# Side-chain swaps in a minibinder against a fascin domain

The surface covered by the binder was a patch of strands and loops on a fascin domain-containing protein from Mortierellaceae, mixing aromatic, aliphatic and charged side chains. The binder was a 67-residue, four-helix miniprotein. All structures and binding effects here were model predictions, and experiments might show something different.

Target sequence: MPPIEASNPNALAAVPDIFTIYSVEHKAFASRNGDFGIRVSKRVVDGYCYMRVTGREDTNKIRFRLDSGAVVFRHSEVGNLHSRMDGQTNSDTLFEIVPRPDGTYFIKANNGLFVSAYDSGGLLLRASKKDADVHCVFLIRDPNNSGSLNDIKKVSTTSENEAEVTEAQVEA

Starting binder sequence: MSEFPRARAFLRAFREDASAELEELLEVFRRGGREALVRYFAVYYPPEKEALADEMVELLEEYLRRQ

The predicted pose of the binder on its target:
Amino acid sequence: MPPIEASNPNALAAVPDIFTIYSVEHKAFASRNGDFGIRVSKRVVDGYCYMRVTGREDTNKIRFRLDSGAVVFRHSEVGNLHSRMDGQTNSDTLFEIVPRPDGTYFIKANNGLFVSAYDSGGLLLRASKKDADVHCVFLIRDPNNSGSLNDIKKVSTTSENEAEVTEAQVEA
Amino acid sequence: MSEFPRARAFLRAFREDASAELEELLEVFRRGGREALVRYFAVYYPPEKEALADEMVELLEEYLRRQ
């Protein structure tokens, strides 16, 4: 297995403005859970899984919001990813996107730890792993392939493109 | 109305159930006690953080007794 060279300076350009996060190990999308939480809980993507880039810094870091507009951040007391309306832009809201050779991603939070689909008690997203493992492997993709202007020429115009988009999001 | 109205309202803010978030709060409490819960809640409810933490301590202690 070659070492992961996820620090490719051009990798950030691959994250679309509107995206989903899919856990490869758990075969489910990260989804907003109420006012504050995020769970890896959706087998079929829906609107609660839609996330939006609101800032890009350096070549590999983003800030993003949930479908509600709430700002995603790492909660400093636990490392879990939370969200907050009217959230301040600070270091807790900045995430490093780490591409892998197979087209999947790791995500690192500002504490230097990899975000994991934390399986104890409900598959919360938590920045907890010094060494990334299978629970840290995500697909990050445009949910309908029309979230980027560069993707406007996607062929299908029906809602059954959700199946093709979902298929593209789950394949490595 | 049941006891711990602030703590219960916080948990109801999670859409389907709050069992994972309750375990998260228990971890915060176990690591750093009431004061860690105060800091945890300061993100969301600065004026009410201490009252919320006090209620949550009692709710978590009740939860632990049921295990």

Every swap was made in the binder. Each variant was compared with the parent sequence, meaning the best design up to that point, and its swaps were carried forward only where noted.

## Glutamate 62 to arginine

Glutamate 62 to arginine greatly weakened predicted affinity. Glu62, in helix 4, had made no lasting contact with the target, yet the variant could not be placed reliably. The contacts did not explain this.

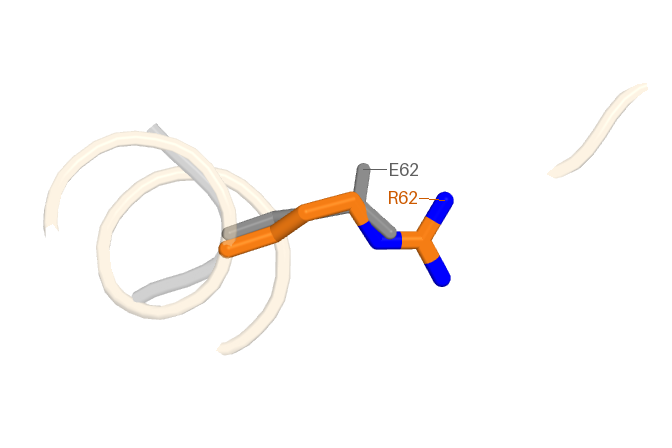
Glutamate 62 to arginine on the parent pose, with the old side chain gray, the new one orange and no target residue (blue elsewhere) near enough to draw. The close-ups each come from a single predicted structure, whose polar contacts are dashed; only those that persist from model to model count as bonds in the text.

## Phenylalanine 10 to tryptophan, serine 19 to leucine, glutamate 27 to arginine

Relative to the parent sequence, these swaps sharply weakened the modelled association. Phe10 in helix 1 had rested against target Phe36. In helix 2, Ser19 had been free of the target, while Glu27 had formed a salt bridge with target Arg126. No dependable pose emerged. Charge repulsion at position 27 was a plausible cause, but was not isolated.

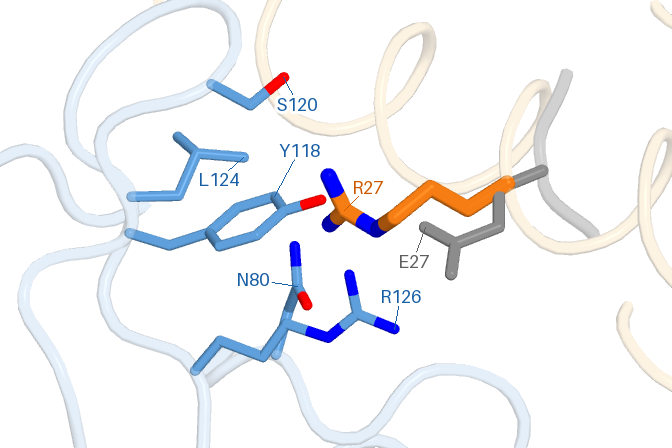
Glutamate 27 to arginine on the parent pose, near target Asn80, Leu124 and Arg126.

## Phenylalanine 14 to methionine, arginine 31 to lysine, tyrosine 45 to alanine

With these swaps in place, the target was predicted to be engaged far worse, and the pose was uncertain. Phe14 in helix 1 had covered target Phe36 and Gly37, Arg31 in helix 2 had sat near the like-charged target Arg126, and loop residue Tyr45 had grazed target Phe36. Removing two aromatic rings may have left that phenylalanine poorly covered.

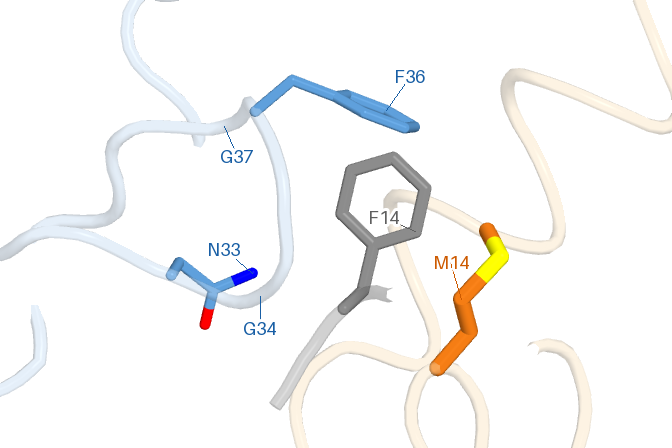
Phenylalanine 14 to methionine beside target Asn33, Phe36 and Gly37.

## Tyrosine 44 to phenylalanine

Tyrosine 44 to phenylalanine improved predicted affinity. Tyr44, in helix 3, had lain against target Phe36, His82 and Arg84 and hydrogen-bonded to His82. Phe44 gave up that bond and the Arg84 contact, but reached target Phe73 and His75 as well. Binder Tyr40 and Val43 lost some packing.

A ring without a hydroxyl probably settled more easily into this aromatic cluster. Phe44 joined the parent sequence.

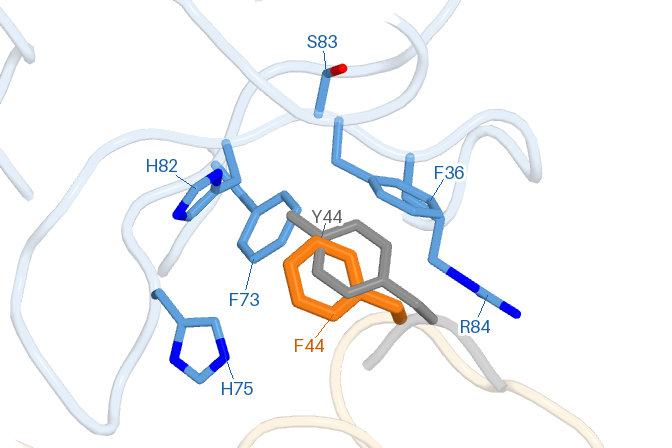
Tyrosine 44 to phenylalanine, overlaid on the new pose among target Phe36, Phe73, His75 and His82.

## Aspartate 17 to glycine

Against the parent sequence, aspartate 17 to glycine greatly weakened the computed association. Asp17, in the loop between helices 1 and 2, had made a backbone hydrogen bond with target Arg39. The variant found no reliable pose. Glycine may have loosened the loop in this sequence context.

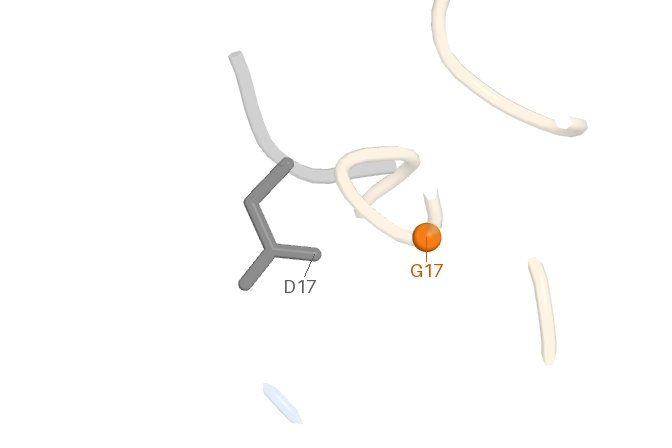
Aspartate 17 to glycine on the parent pose, with no target residue in drawing range.

## Glutamate 23 to proline, glutamate 27 to arginine, valine 43 to lysine

With these swaps, modelled engagement was far worse, and no placement was convincing. Glu23 had lacked a stable contact, Glu27 had paired with target Arg126, and Val43 in helix 3 had leaned on target Phe73 and His75. Each swap was suspect: proline disrupts helices, arginine could repel Arg126, and lysine put a charge against aromatic rings.

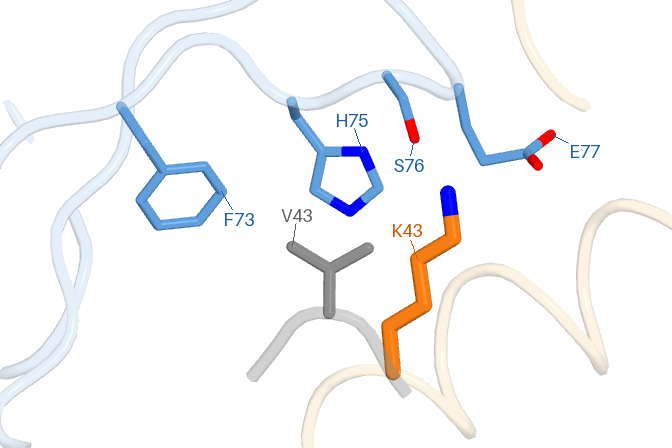
Valine 43 to lysine on the parent pose, near target Phe73, His75 and Glu77.

## Glutamate 23 to alanine

Glutamate 23 to alanine cut predicted affinity severely and left the pose unresolved. Glu23 had no persistent partner on the target, and alanine usually suits a helix, so the contacts offered no explanation.

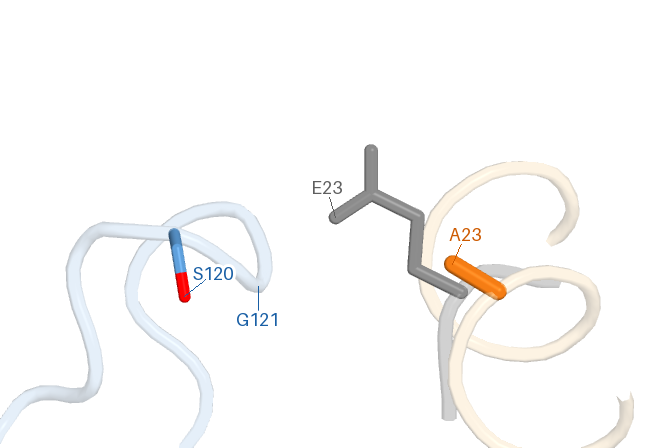
Glutamate 23 to alanine near target Ser120 and Gly121.

## Phenylalanine 14 to leucine, valine 43 to glutamate, phenylalanine 44 to leucine

Compared with the parent sequence, these swaps left the predicted association much weaker. Leu14 lost the hold Phe14 had on target Phe36, Gly37 and His82. Leu44 still met target Phe73, His75 and His82, but no longer Phe36. Glu43 kept valine's neighbors and added hydrogen bonding to target Ser76. The new polar contact apparently could not make up for uncovering Phe36, though the swaps were not tested separately.

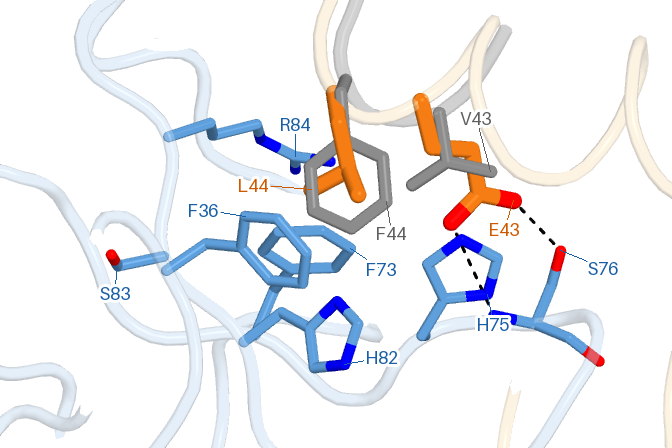
Phenylalanine 44 to leucine and valine 43 to glutamate, with target Phe36, Phe73, His75, Ser76 and His82.

## Alanine 13 to glycine

With alanine 13 changed to glycine, the target was expected to be engaged far worse. Ala13, in helix 1, had nestled against target Asp35 and Phe36, with a backbone-to-backbone hydrogen bond to Asp35. The variant had no trustworthy pose. Losing the methyl group probably cost both packing and the helical rigidity that positioned this bond.

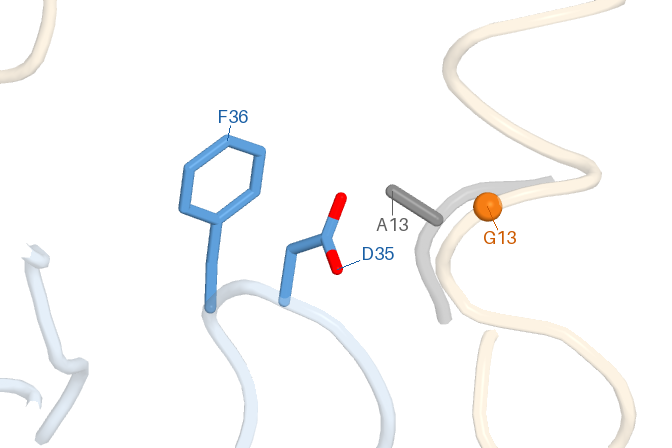
Alanine 13 to glycine on the parent pose, beside target Asp35 and Phe36.

## Glutamate 21 to glutamine

Glutamate 21 to glutamine raised predicted affinity. Glu21, in helix 2, had formed a salt bridge with target Arg39, whereas Gln21 only brushed target His82. Meanwhile, binder Asp17 gained a hydrogen bond to target Asn33 and packing against target Arg39 and Leu124. Removing a nearby negative charge may have let Asp17 settle in. Gln21 was carried forward.

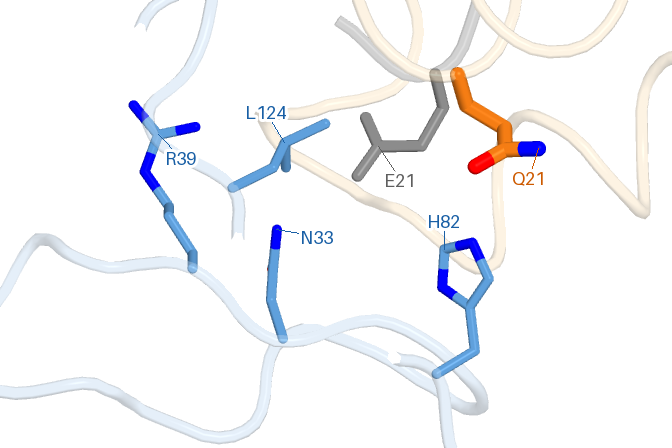
Glutamate 21 to glutamine among target Asn33, Arg39, His82 and Leu124.

## Arginine 15 to glutamate

Relative to the parent sequence, arginine 15 to glutamate greatly weakened the modelled association. Loop residue Arg15 had touched target Gly34, but Glu15 made no lasting contact. Binder Phe14 and Asp17 lost their hydrogen bonds to target Asn33, and Asp17 left target Leu124. Another acid beside Glu16 and Asp17 may have unsettled the loop.

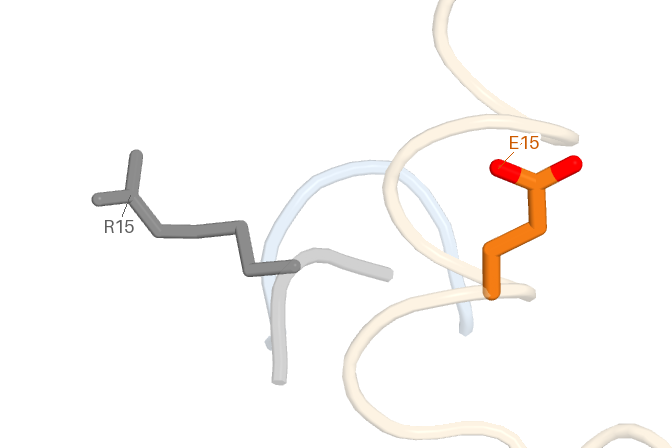
Arginine 15 to glutamate, overlaid on the new pose with no target residue close enough to draw.

## Arginine 15 to glutamate, glutamate 16 to aspartate, glutamate 58 to arginine

With these swaps in place, computed engagement was far worse. Glu15 again missed target Gly34, and Asp16 lost the faint contacts of Glu16 with target Asn33, Arg39 and Glu171. Position 58, in helix 4, stayed out of contact. Binder Glu23 gained a hydrogen bond to the backbone of target Gly121, but Ala13 came away from target Asp35 and Phe36. The acidic loop again seemed poorly seated.

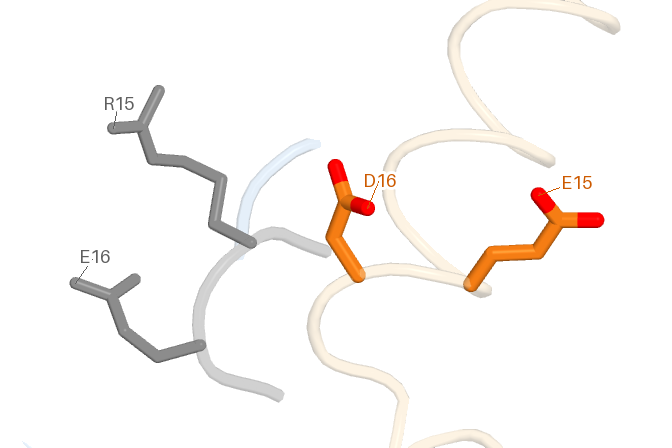
Glutamate 16 to aspartate and arginine 15 to glutamate, overlaid on the new pose with no target residue in drawing range.

## Glutamine 21 to asparagine

Glutamine 21 to asparagine lowered predicted affinity steeply. The shorter amide skimmed target Leu124 instead of His82. Binder Phe14 and Asp17 lost their hydrogen bonds to target Asn33, and Phe14 left target Gly37. Asparagine is a poorer helix former than glutamine or glutamate, and may have disturbed helix 2 and the preceding loop.

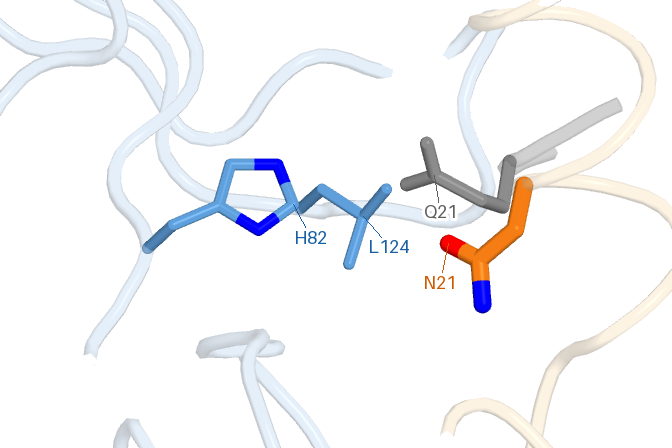
Glutamine 21 to asparagine near target His82 and Leu124.

## Alanine 20 to glutamate

Set against the parent sequence, alanine 20 to glutamate made the predicted association much weaker. Ala20, in helix 2, had fitted against target Leu124, whereas Glu20 formed a salt bridge with target Arg39. Binder Phe14 lost its links to target Asn33 and Gly37, and Arg15 left target Gly34. The larger, charged side chain probably displaced the loop.

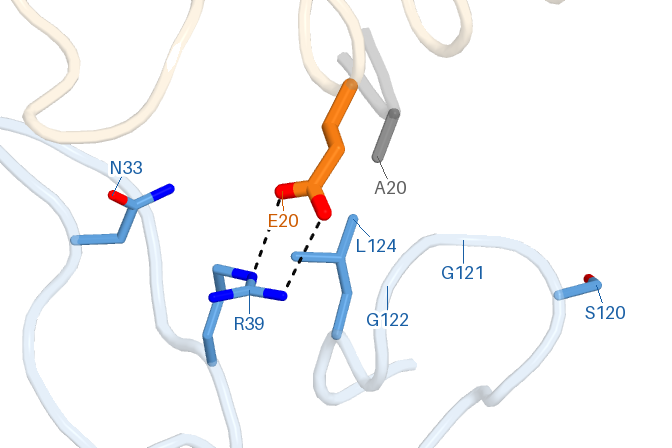
Alanine 20 to glutamate near target Arg39, Gly121 and Leu124.

## Aspartate 17 to serine

With serine replacing aspartate 17, the target was predicted to be engaged far worse. Ser17 hydrogen-bonded to target Asn33 and Arg39, but lacked the salt bridge Asp17 had made with Arg39 and its packing there and against target Leu124. The pose shifted, suggesting that hydrogen bonds alone did not hold this version of the loop in place.

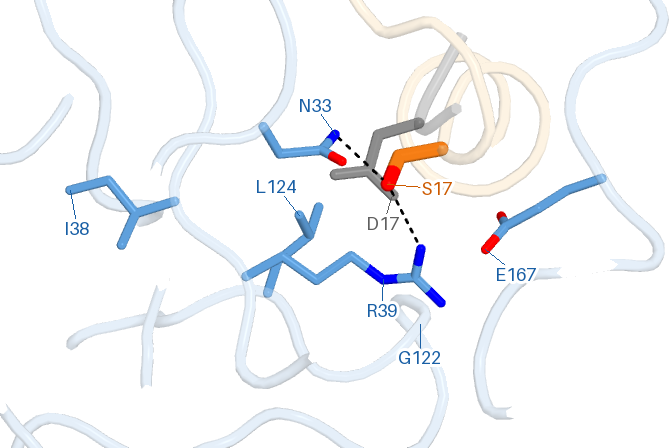
Aspartate 17 to serine with target Asn33, Arg39 and Leu124.

## Arginine 15 to glutamate, aspartate 17 to glycine, glutamate 61 to arginine

Together, these swaps improved predicted affinity. Glu15 kept the contact Arg15 had with target Gly34. Gly17 gave up the aspartate's salt bridge, hydrogen bond and packing, and only grazed target Asn33 and Arg39. Position 61, in helix 4, remained out of contact, while binder Tyr40 gained a hydrogen bond to target His82.

Glu15 and Gly17 had each fared badly alone, the latter before Gln21 arrived. Removing the charge at 17 may have made an acid at 15 tolerable, but no swap could be credited individually. All three entered the parent sequence.

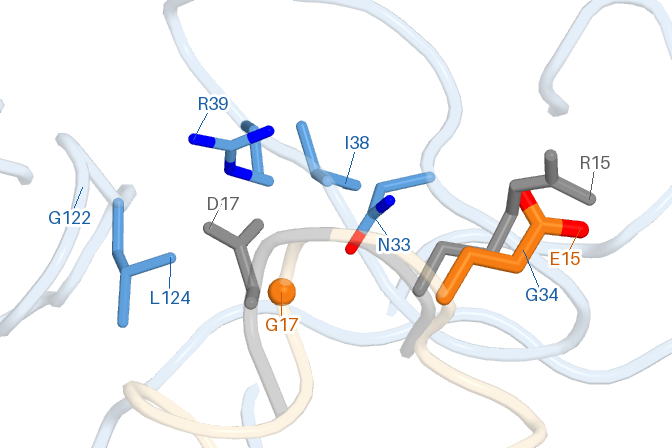
Aspartate 17 to glycine and arginine 15 to glutamate near target Asn33, Gly34 and Arg39.

## Phenylalanine 44 to tyrosine

Relative to the parent sequence, phenylalanine 44 to tyrosine sharply weakened the computed association. The ring still met target Phe36, Phe73 and His75, but hydrogen-bonded to His82 instead of packing against it. Binder Tyr40 lost its own bond to His82, and Tyr45 left target Phe36. New contacts from binder Arg31 to target Glu77 and from Tyr40 to target Val78 did not compensate. Again, the hydroxyl seemed to suit this cluster poorly.

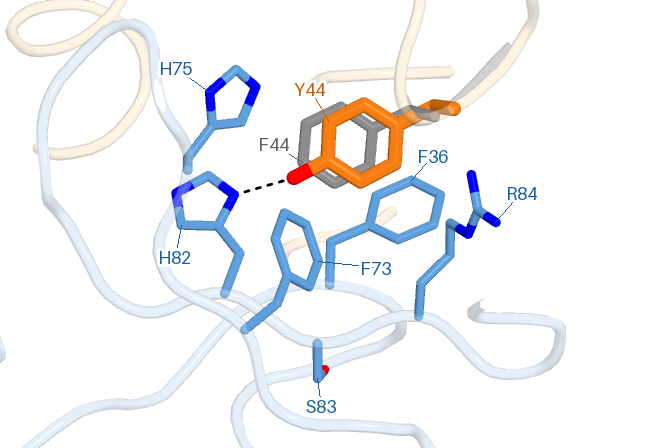
Phenylalanine 44 to tyrosine among target Phe36, Phe73, His75 and His82.

## Arginine 39 to leucine

With leucine replacing the binder's arginine 39, modelled engagement was far worse and the pose became uncertain. This helix 3 arginine had lain along target Glu77 and formed a salt bridge with it. Leucine could not pair with that charge, which probably explained the loss.

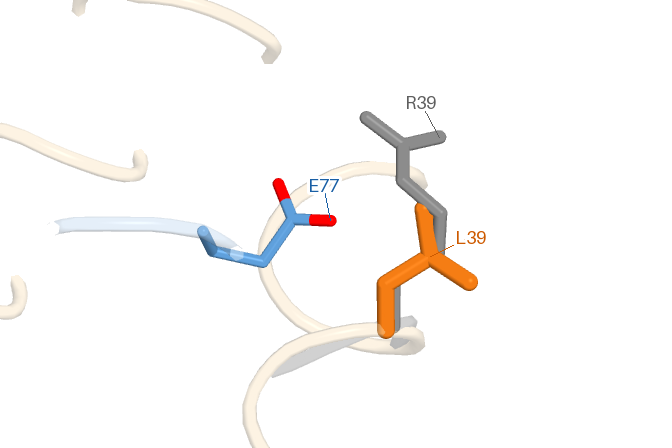
Binder arginine 39 to leucine on the parent pose, beside target Glu77.

## Glycine 17 to histidine, alanine 20 to methionine, tyrosine 45 to isoleucine

These swaps greatly reduced predicted affinity, and no credible pose remained. Gly17 had lightly touched target Asn33 and Arg39, Ala20 had sat against target Gly121 and Leu124, and Tyr45 had rested on target Phe36. Crowding at 17 and 20 or loss of the ring at 45 could each have contributed.

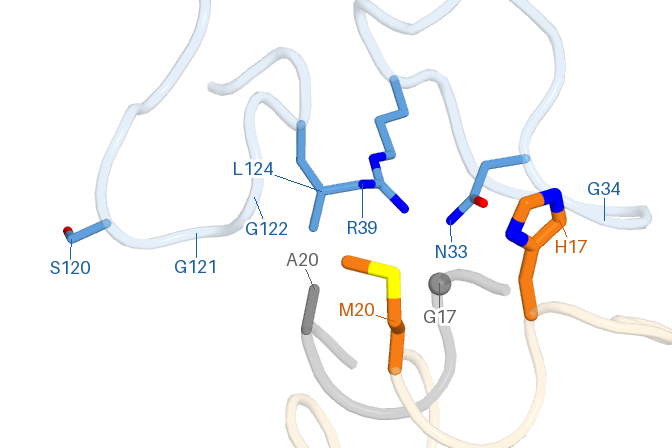
Alanine 20 to methionine and glycine 17 to histidine near target Asn33, Arg39, Gly121 and Leu124.

## The resulting design and the target's preferences

The best design carried Glu15, Gly17, Gln21, Phe44 and Arg61. It was predicted to bind far better than the start, with a confidently modelled interface.

Final binder sequence: MSEFPRARAFLRAFEEGASAQLEELLEVFRRGGREALVRYFAVFYPPEKEALADEMVELLREYLRRQ

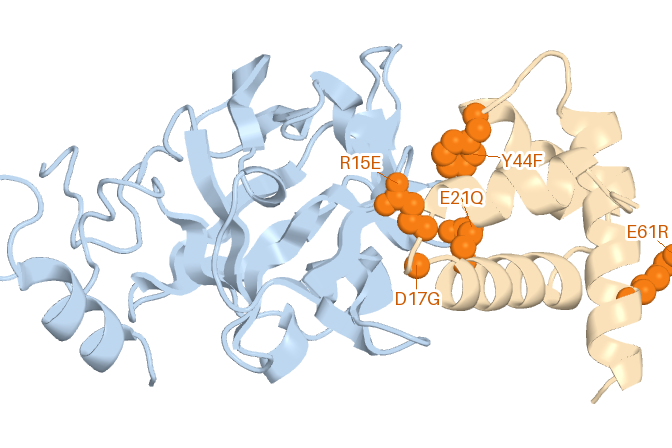
The final complex, with the target pale blue, the binder pale orange and side chains differing from the start as orange spheres.

The predictions favored aromatic cover for target Phe36, supplied by binder Phe10, Phe14, Phe44 and Tyr45. Position 44 had the clearest evidence, with phenylalanine twice preferred to tyrosine. Beside it, Val43 lay against target Phe73, His75 and Arg84, and Tyr40 against His75. Alanine suited the close approaches at 13, by target Asp35, and at 20, by target Leu124.

Around this core, the favored design paired binder Arg39 with target Glu77 and binder Glu27 with target Arg126. Glu24, which was never varied, hydrogen-bonded to target Asn80 and His82. Glutamine was preferred at 21, and Glu15 and Gly17 were favored only when introduced together, alongside Arg61.

The predictions argued against glycine at 13, leucine at 39 and, less directly, bulk at 20, arginine at 27 or loss of the rings around target Phe36. They also discouraged adding a salt bridge or hydrogen bond at the expense of packing nearby.